User: An arginine on a loop of the target, dihydrofolate reductase from Alcaligenaceae, meets aromatic, aliphatic and charged side chains of a 65-residue minibinder.

Target sequence: MPPGPPIRLVVAYTDNRVIGRDGAMPWRLPADLAHFKRSTLGHPIIMGRKTWLSLGRPLPGRRNLVLSRDPAFAAPGAEHHATLEAALASCAQADLVCVIGGEQVFRLALPLADELIATEIHADLDGDTWFPPLPAGQWRETERLPQPPENGLAYDFVTYRRVPGTQAA

Starting binder: MEESVFDRLMNGEAESEADEDIARRVKEALDAGDNEAMRRALSEVPYSSPLYYLLEFIYILFGPD

Predicted complex (target, then binder):
């Protein structure tokens, strides 16, 4: 069996690894929203139920795949899958698959992922969801692009690539 | 209670009938796929409006490339 498409995680997190607060991001970074769009446009995006509900509509230009164990869950304009594995199998013909959150979906996807497109925000902010730490020895930083500060926040666009031979699957 | 960004727009931050009208027009433009109506409504939002951030978020993620 040929390997599946590469898996890209796309995430922004703070120095204390916060990704969310009360269903929203606790920062305002328009350039990061544009970076997210560039990093995902044209590729399937996999997300959890809570992330889908916070958006309220499919993101345009991409297959939207929503993970929920509830067989009655409806996501108009998106695809529902019960597991990450089922969603990934449905993307076998894609060139790249993106995972966009939330916390539990990132935890499931991180052992399988090939690339991490991260925005690292240099602040400690209060939050209620987090991005897991990268396991030692499995990820290498390959690019770091400092950005002009926005709304009082310094941040970088960072690319990490998986060290070959360290996927769990 | 999962509240979408559109629920926040319609139920949250408007301080005037003008802001409520802009929020409604943006939602209608998205429902219709009408990018010109979307752009026109967003051009009317002053930077000082409490709605500015929500509308900017919506425009970047859901609006035209």
């Amino acid at each position: 069996m040929p390997p599946g498409p590469p898996i890209r995680l796309v995430v922004a997190y703070t120095d204390n690894r916060v990704i969310g607060r009360d269903g929203a991001m606790p920062w305002r970074l328009p350039a990061d929203l544009a970076h997210f769009k560039r990093s995902t446009l044209g590729h399937p995006i996999i997300m959890g139920r809570k992330t889908w509900l916070s958006l309220g509509r499919p993101l345009p230009g991409r297959r939207n795949l929503v993970l929920s164990r509830d067989p009655a869950f409806a996501a108009p304009g998106a695809e529902h899958h019960a597991t990450l594995e089922a969603a990934l199998a449905s993307c076998a013909q894609a060139d790249l698959v993106c995972v966009i959150g939330g916390e539990q979906v990132f935890r499931l996807a991180l052992p399988l992922a090939d690339e991490l497109i991260a925005t690292e925000i240099h602040a400690d902010l209060d939050g209620d969801t987090w991005f897991p730490p990268l396991p030692a020895g499995q990820w290498r930083e390959t690019e770091r692009l400092p950005q002009p500060p926005e709304n009082g926040l310094a941040y970088d666009f960072v690319t990490y690539r998986r060290v070959p031979g360290t996927q769990a699957a | 209670m999962e509240e979408s960004v559109f629920d926040r727009l319609m139920n949250g931050e408007a301080e005037s009938e003008a802001d409520e009208d802009i929020a409604r027009r943006v939602k209608e433009a998205l429902d219709a796929g009408d990018n010109e109506a979307m752009r026109r409504a967003l051009s009317e939002v002053p930077y000082s409006s409490p709605l500015y951030y929500l509308l900017e978020f919506i425009y970047i993620l859901f609006g035209p490339d």

How do they fit together?

Expert: That arginine, R57, faces the binder's first two helices, while binder helix 4 lies against a largely hydrophobic target surface including M25, P30, L33 and F36. The structures and changes in binding described here are all predictions, with no measurement behind them.

User: The first candidate has L30Y and D65E. Binder L30, in helix 2, rests against target R57, and the terminal D65 forms a salt bridge with target K37. What happens?

Expert: The modelled interface deteriorates. Y30 contacts target G56 and R57, hydrogen-bonding to the G56 backbone, while E65 trades the salt bridge for contact with target L41. Either substitution could be responsible.

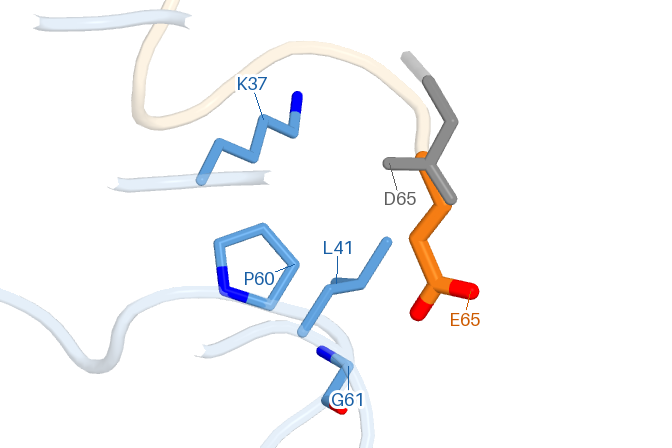
D65E is shown near target K37 and L41, with the old side chain gray, the new one orange and target residues blue. Dashes in these pictures mark polar contacts in a single prediction; the text follows the consensus of the predictions, so the two can differ.

User: What about D65Q with F6I, which replaces a helix 1 ring lying against target R57?

Expert: Predicted binding is about level, so the starting design stays. I6 only grazes target L55 and R57, and Q65 meets target L41. The K37 salt bridge therefore seems dispensable.

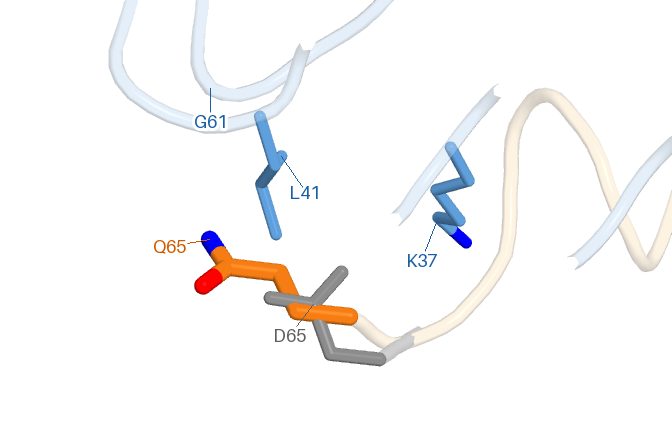
D65Q is shown with target K37, L41 and G61.

User: And D65N with L54P, at a helix 4 position without lasting target contact?

Expert: This candidate is less likely to bind, by the model. N65 meets target L41, P54 gains no partner, and binder L30 loses target R57. Proline lacks a backbone amide hydrogen and may distort the helix.

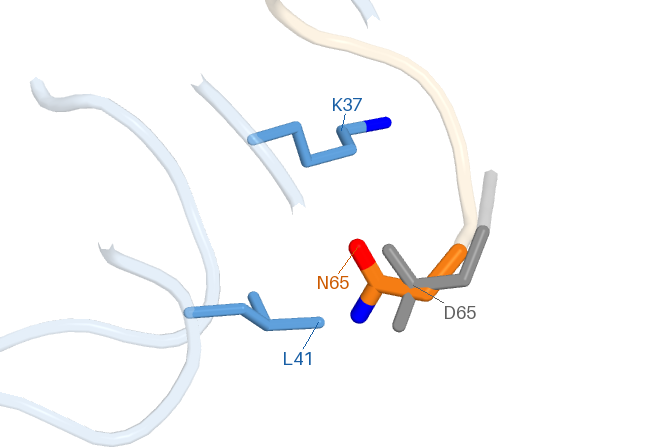
D65N appears beside target K37 and L41.

User: In helix 1, V5 shares a backbone hydrogen bond with target S54, and F6 touches target R57. How do V5L and F6W fare?

Expert: They make the modelled interface deteriorate. L5 keeps the bond and adds target L55; W6 bonds to the L55 backbone and touches target G56 and R57. However, binder L61 loses target L33 and D65 its salt bridge, suggesting that the added bulk shifts the binder.

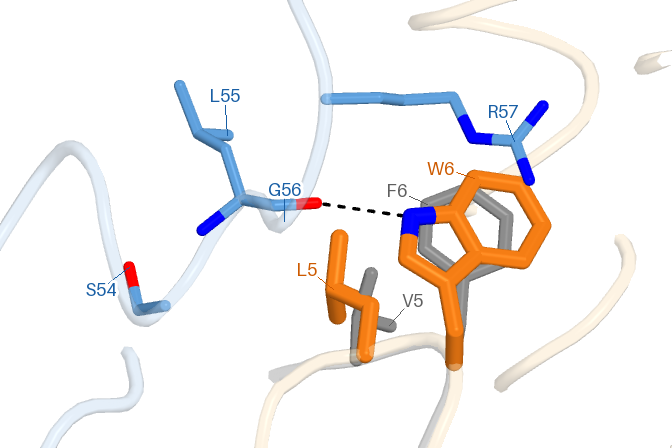
V5L and F6W are shown along target S54 to R57.

User: Binder R8, in helix 1, brushes target A24, while F57, in helix 4, sits against target M25 and L33. What of R8Y with F57L?

Expert: By the model, binding becomes much less likely. No reliable placement emerges, so new contacts are unknown. Leucine may underfill the ring's hydrophobic site, though R8Y could contribute.

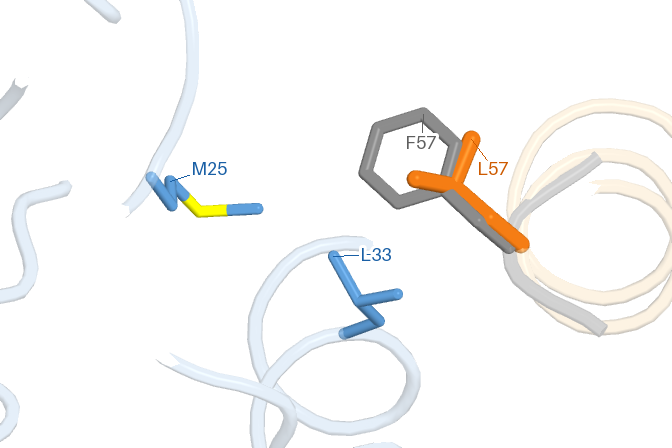
F57L is drawn with target M25 and L33.

User: Suppose R8M and D65N accompany F62Y, whose helix 4 phenylalanine contacts target L55, R57 and L59?

Expert: The modelled interface holds steady, and nothing is adopted. Y62 exchanges target L55 for P60 and bonds to the R57 backbone, N65 meets target L41, and M8 has no regular partner. The site apparently accommodates another aromatic ring.

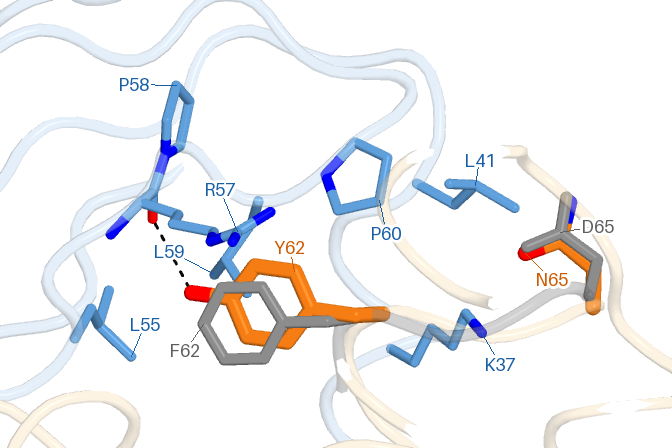
F62Y and D65N appear among target K37, L41, L55, R57, L59 and P60.

User: Binder E2, in the opening loop, touches target L53, and L61, in helix 4, touches target L33 and F36. What do E2L and L61I do?

Expert: They leave predicted binding much the same and are not kept. L2 adds target K50, and I61 retains both partners, plausibly because its size and hydrophobicity match leucine's.

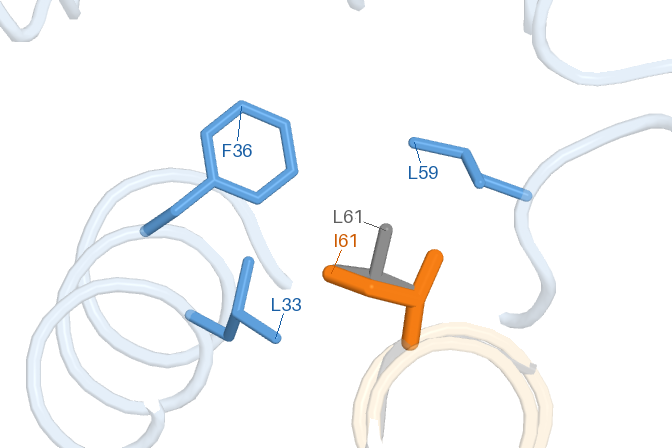
L61I is shown with target L33, F36 and L59.

User: How about D31P, Y52F and F62L? D31, in helix 2, forms a salt bridge with target R57; in helix 4, Y52 skims target R28 and F62 meets target L55, R57 and L59.

Expert: That candidate is far less likely to bind, by the model, and cannot be placed with confidence. Losing the salt bridge, putting proline in a helix and removing the F62 ring are all plausible causes that cannot be separated here.

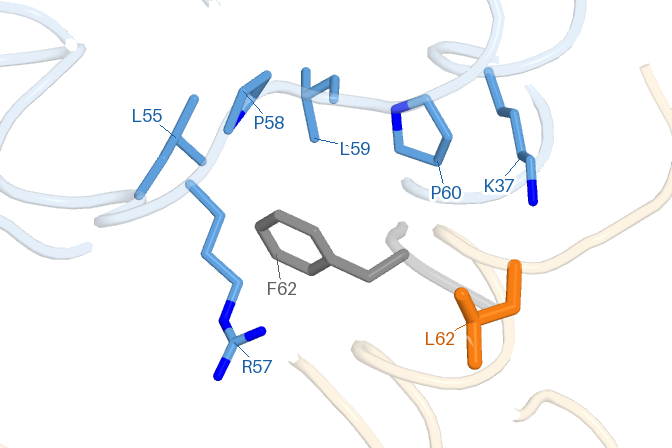
F62L is overlaid on the earlier design's pose, near target L55, R57 and L59.

User: Binder Y53, in helix 4, leans on target R28 and hydrogen-bonds to the target W27 backbone. What follows from Y53W with D65N?

Expert: The modelled interface improves, making this the best design so far. W53 loses that bond but spans target R28 and P30, while N65 meets target L41. The broader ring probably helps, since earlier candidates with D65N show no gain, but neither substitution is tested alone.

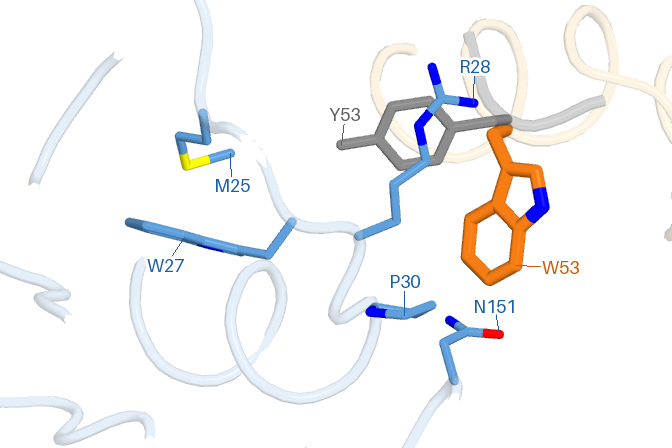
Y53W is shown with target W27, R28 and P30.

User: On that background, what about A18E in helix 2 and E36A in helix 3, both without regular target contact?

Expert: Predicted binding hardly moves, and neither is retained. Both positions remain unengaged, which may explain it, although binder Y47 gains a backbone hydrogen bond with target R28.

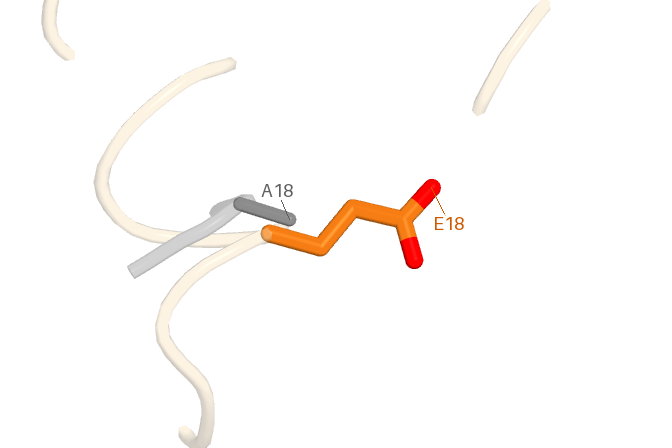
A18E is shown with no target residue close enough to draw.

User: M10R, D19Q and M38L, in helices 1, 2 and 3, also replace residues lacking persistent target contact. What is the result?

Expert: Binding is more likely, by the model, and all three join the best design so far. None of the new residues engages the target consistently, so contacts do not explain the gain.

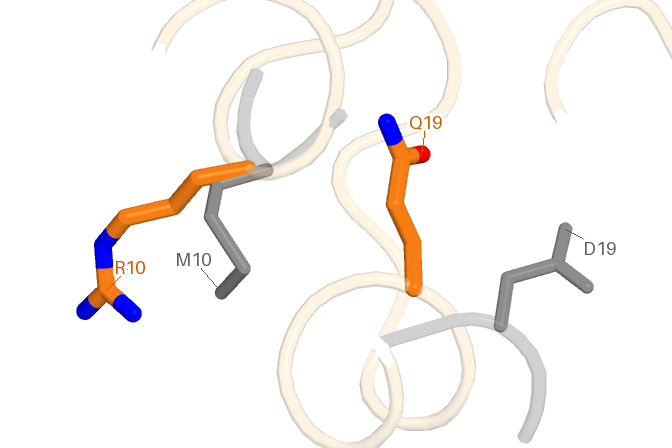
M10R and D19Q appear with no target residue in drawing range.

User: Next come S4Q, W53G and N65E. Binder loop residue S4 grazes target L53 to G56, W53 covers target R28 and P30, and N65 touches target L41. What changes?

Expert: The modelled interface deteriorates sharply. G53 only brushes target R28, Q4 skims target G23 and S54, and E65 keeps L41. Binder V5, F6 and R8 also lose contacts. Glycine removes the ring and favors helices poorly, making W53G a likely contributor.

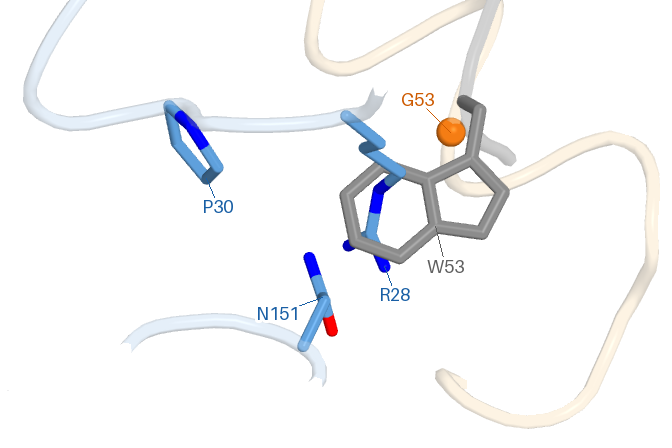
W53G is drawn with target R28, P30 and N151.

User: What if W53Q comes with R8F? Binder R8 currently hydrogen-bonds to the target D22 backbone.

Expert: The model rates this candidate less likely to bind. Q53 keeps target R28 but loses P30, F8 has no stable partner, and binder F62 loses target L55. This fits a preference for a broad ring at 53, though the lost R8 bond may matter.

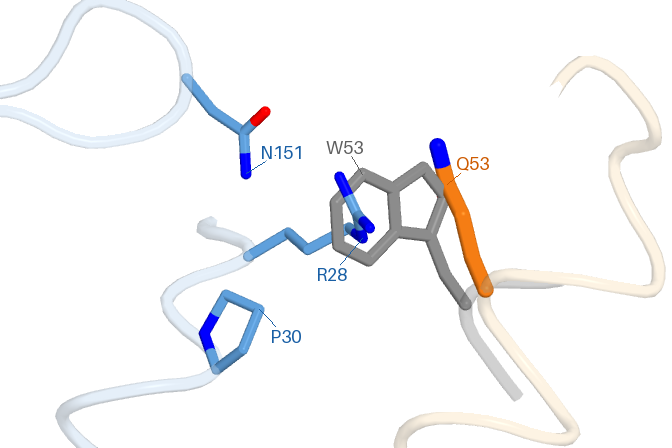
W53Q appears near target R28, P30 and N151.

User: In helix 2, V26 has no consistent target contact and K27 lightly touches target R57. How do V26F and K27L compare?

Expert: With them the modelled interface improves, and both carry forward. F26 gains no partner, L27 still grazes R57, and binder L30 loses its R57 contact. Removing a positive charge near that arginine may ease repulsion, but F26 could also contribute through the binder's own packing.

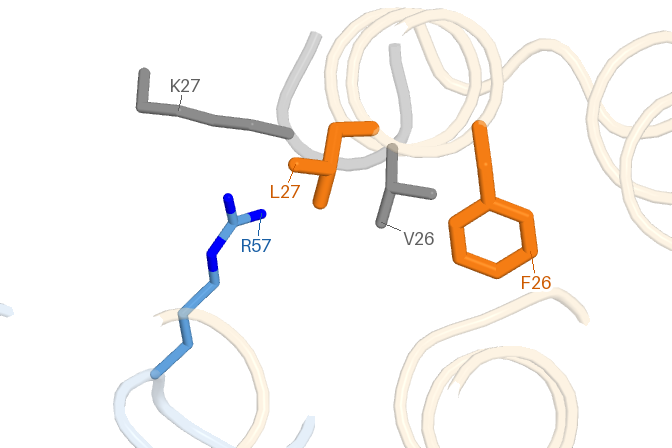
K27L and V26F are shown with target R57.

User: And R8P, Y47I and Y59F? Binder R8 now brushes target A24, loop residue Y47 hydrogen-bonds to target N151, and Y59, in helix 4, lacks a regular partner.

Expert: Here the modelled interface deteriorates. None of the new residues holds a target contact. Loss of the N151 bond or proline in helix 1 could account for it.

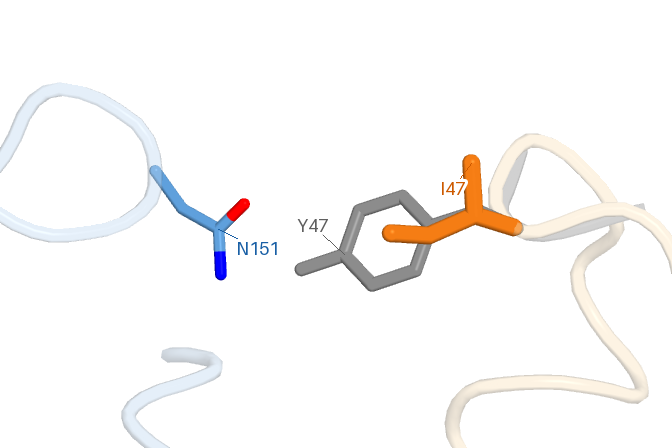
Y47I is drawn beside target N151.

User: What about D21E and E56L? Binder D21, in helix 2, is unengaged, while E56, in helix 4, touches target P30 and forms a salt bridge with target R28.

Expert: The candidate is about equally likely to bind, by the model, and is not kept. E21 stays unengaged, L56 retains P30 without the salt bridge, and binder W53 gains target L29. Nonpolar contact may offset the lost charge pair.

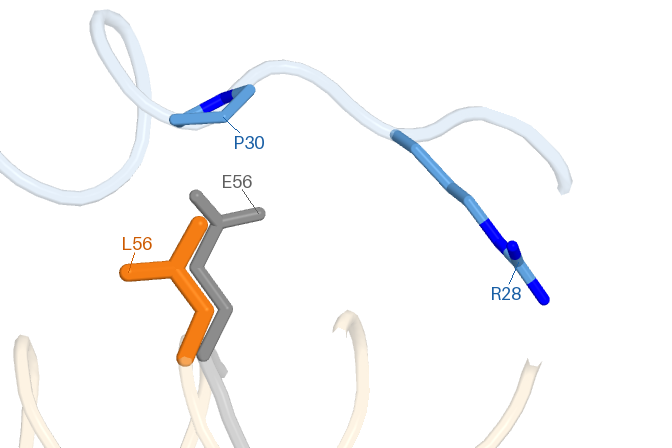
E56L is shown with target R28 and P30.

User: Which design is best overall?

Expert: The one carrying M10R, D19Q, V26F, K27L, M38L, Y53W and D65N. Its interface is confidently predicted, and by the model it is far more likely to bind than the start.

Final binder: MEESVFDRLRNGEAESEAQEDIARRFLEALDAGDNEALRRALSEVPYSSPLYWLLEFIYILFGPN

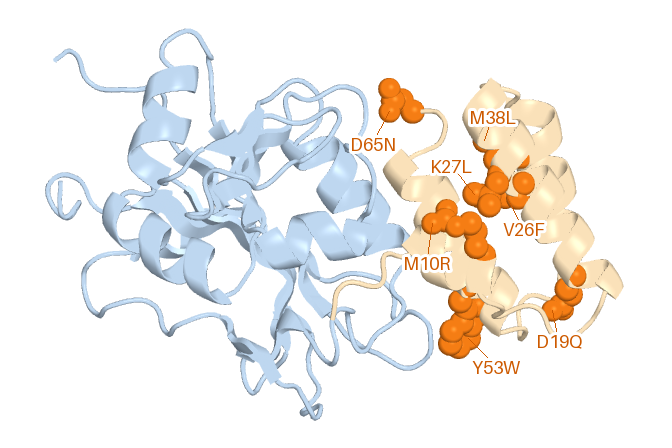
The final complex shows the target in pale blue, the binder in pale orange and side chains differing from the start as orange spheres.

User: What does this target want from a binder?

Expert: The predictions favor a hydrophobic face on binder helix 4: tryptophan at 53 against target R28, phenylalanine at 57 against target M25 and L33, aliphatic residues at 60 and 61 around target L33, and an aromatic ring at 62 beside target R57 and L59. Around R57, they favor keeping binder D31 and apparently avoiding a positive charge at 27. Hydrogen bonds from binder V5 to target S54 and from binder Y47 to target N151 add polar contacts, whereas salt bridges from binder positions 56 and 65 seem optional.

Candidates that remove the rings at 53, 57 or 62, put proline into helices, or enlarge 5 and 6 together are predicted to bind less well. Because every candidate combines substitutions, these preferences for individual positions remain inferences.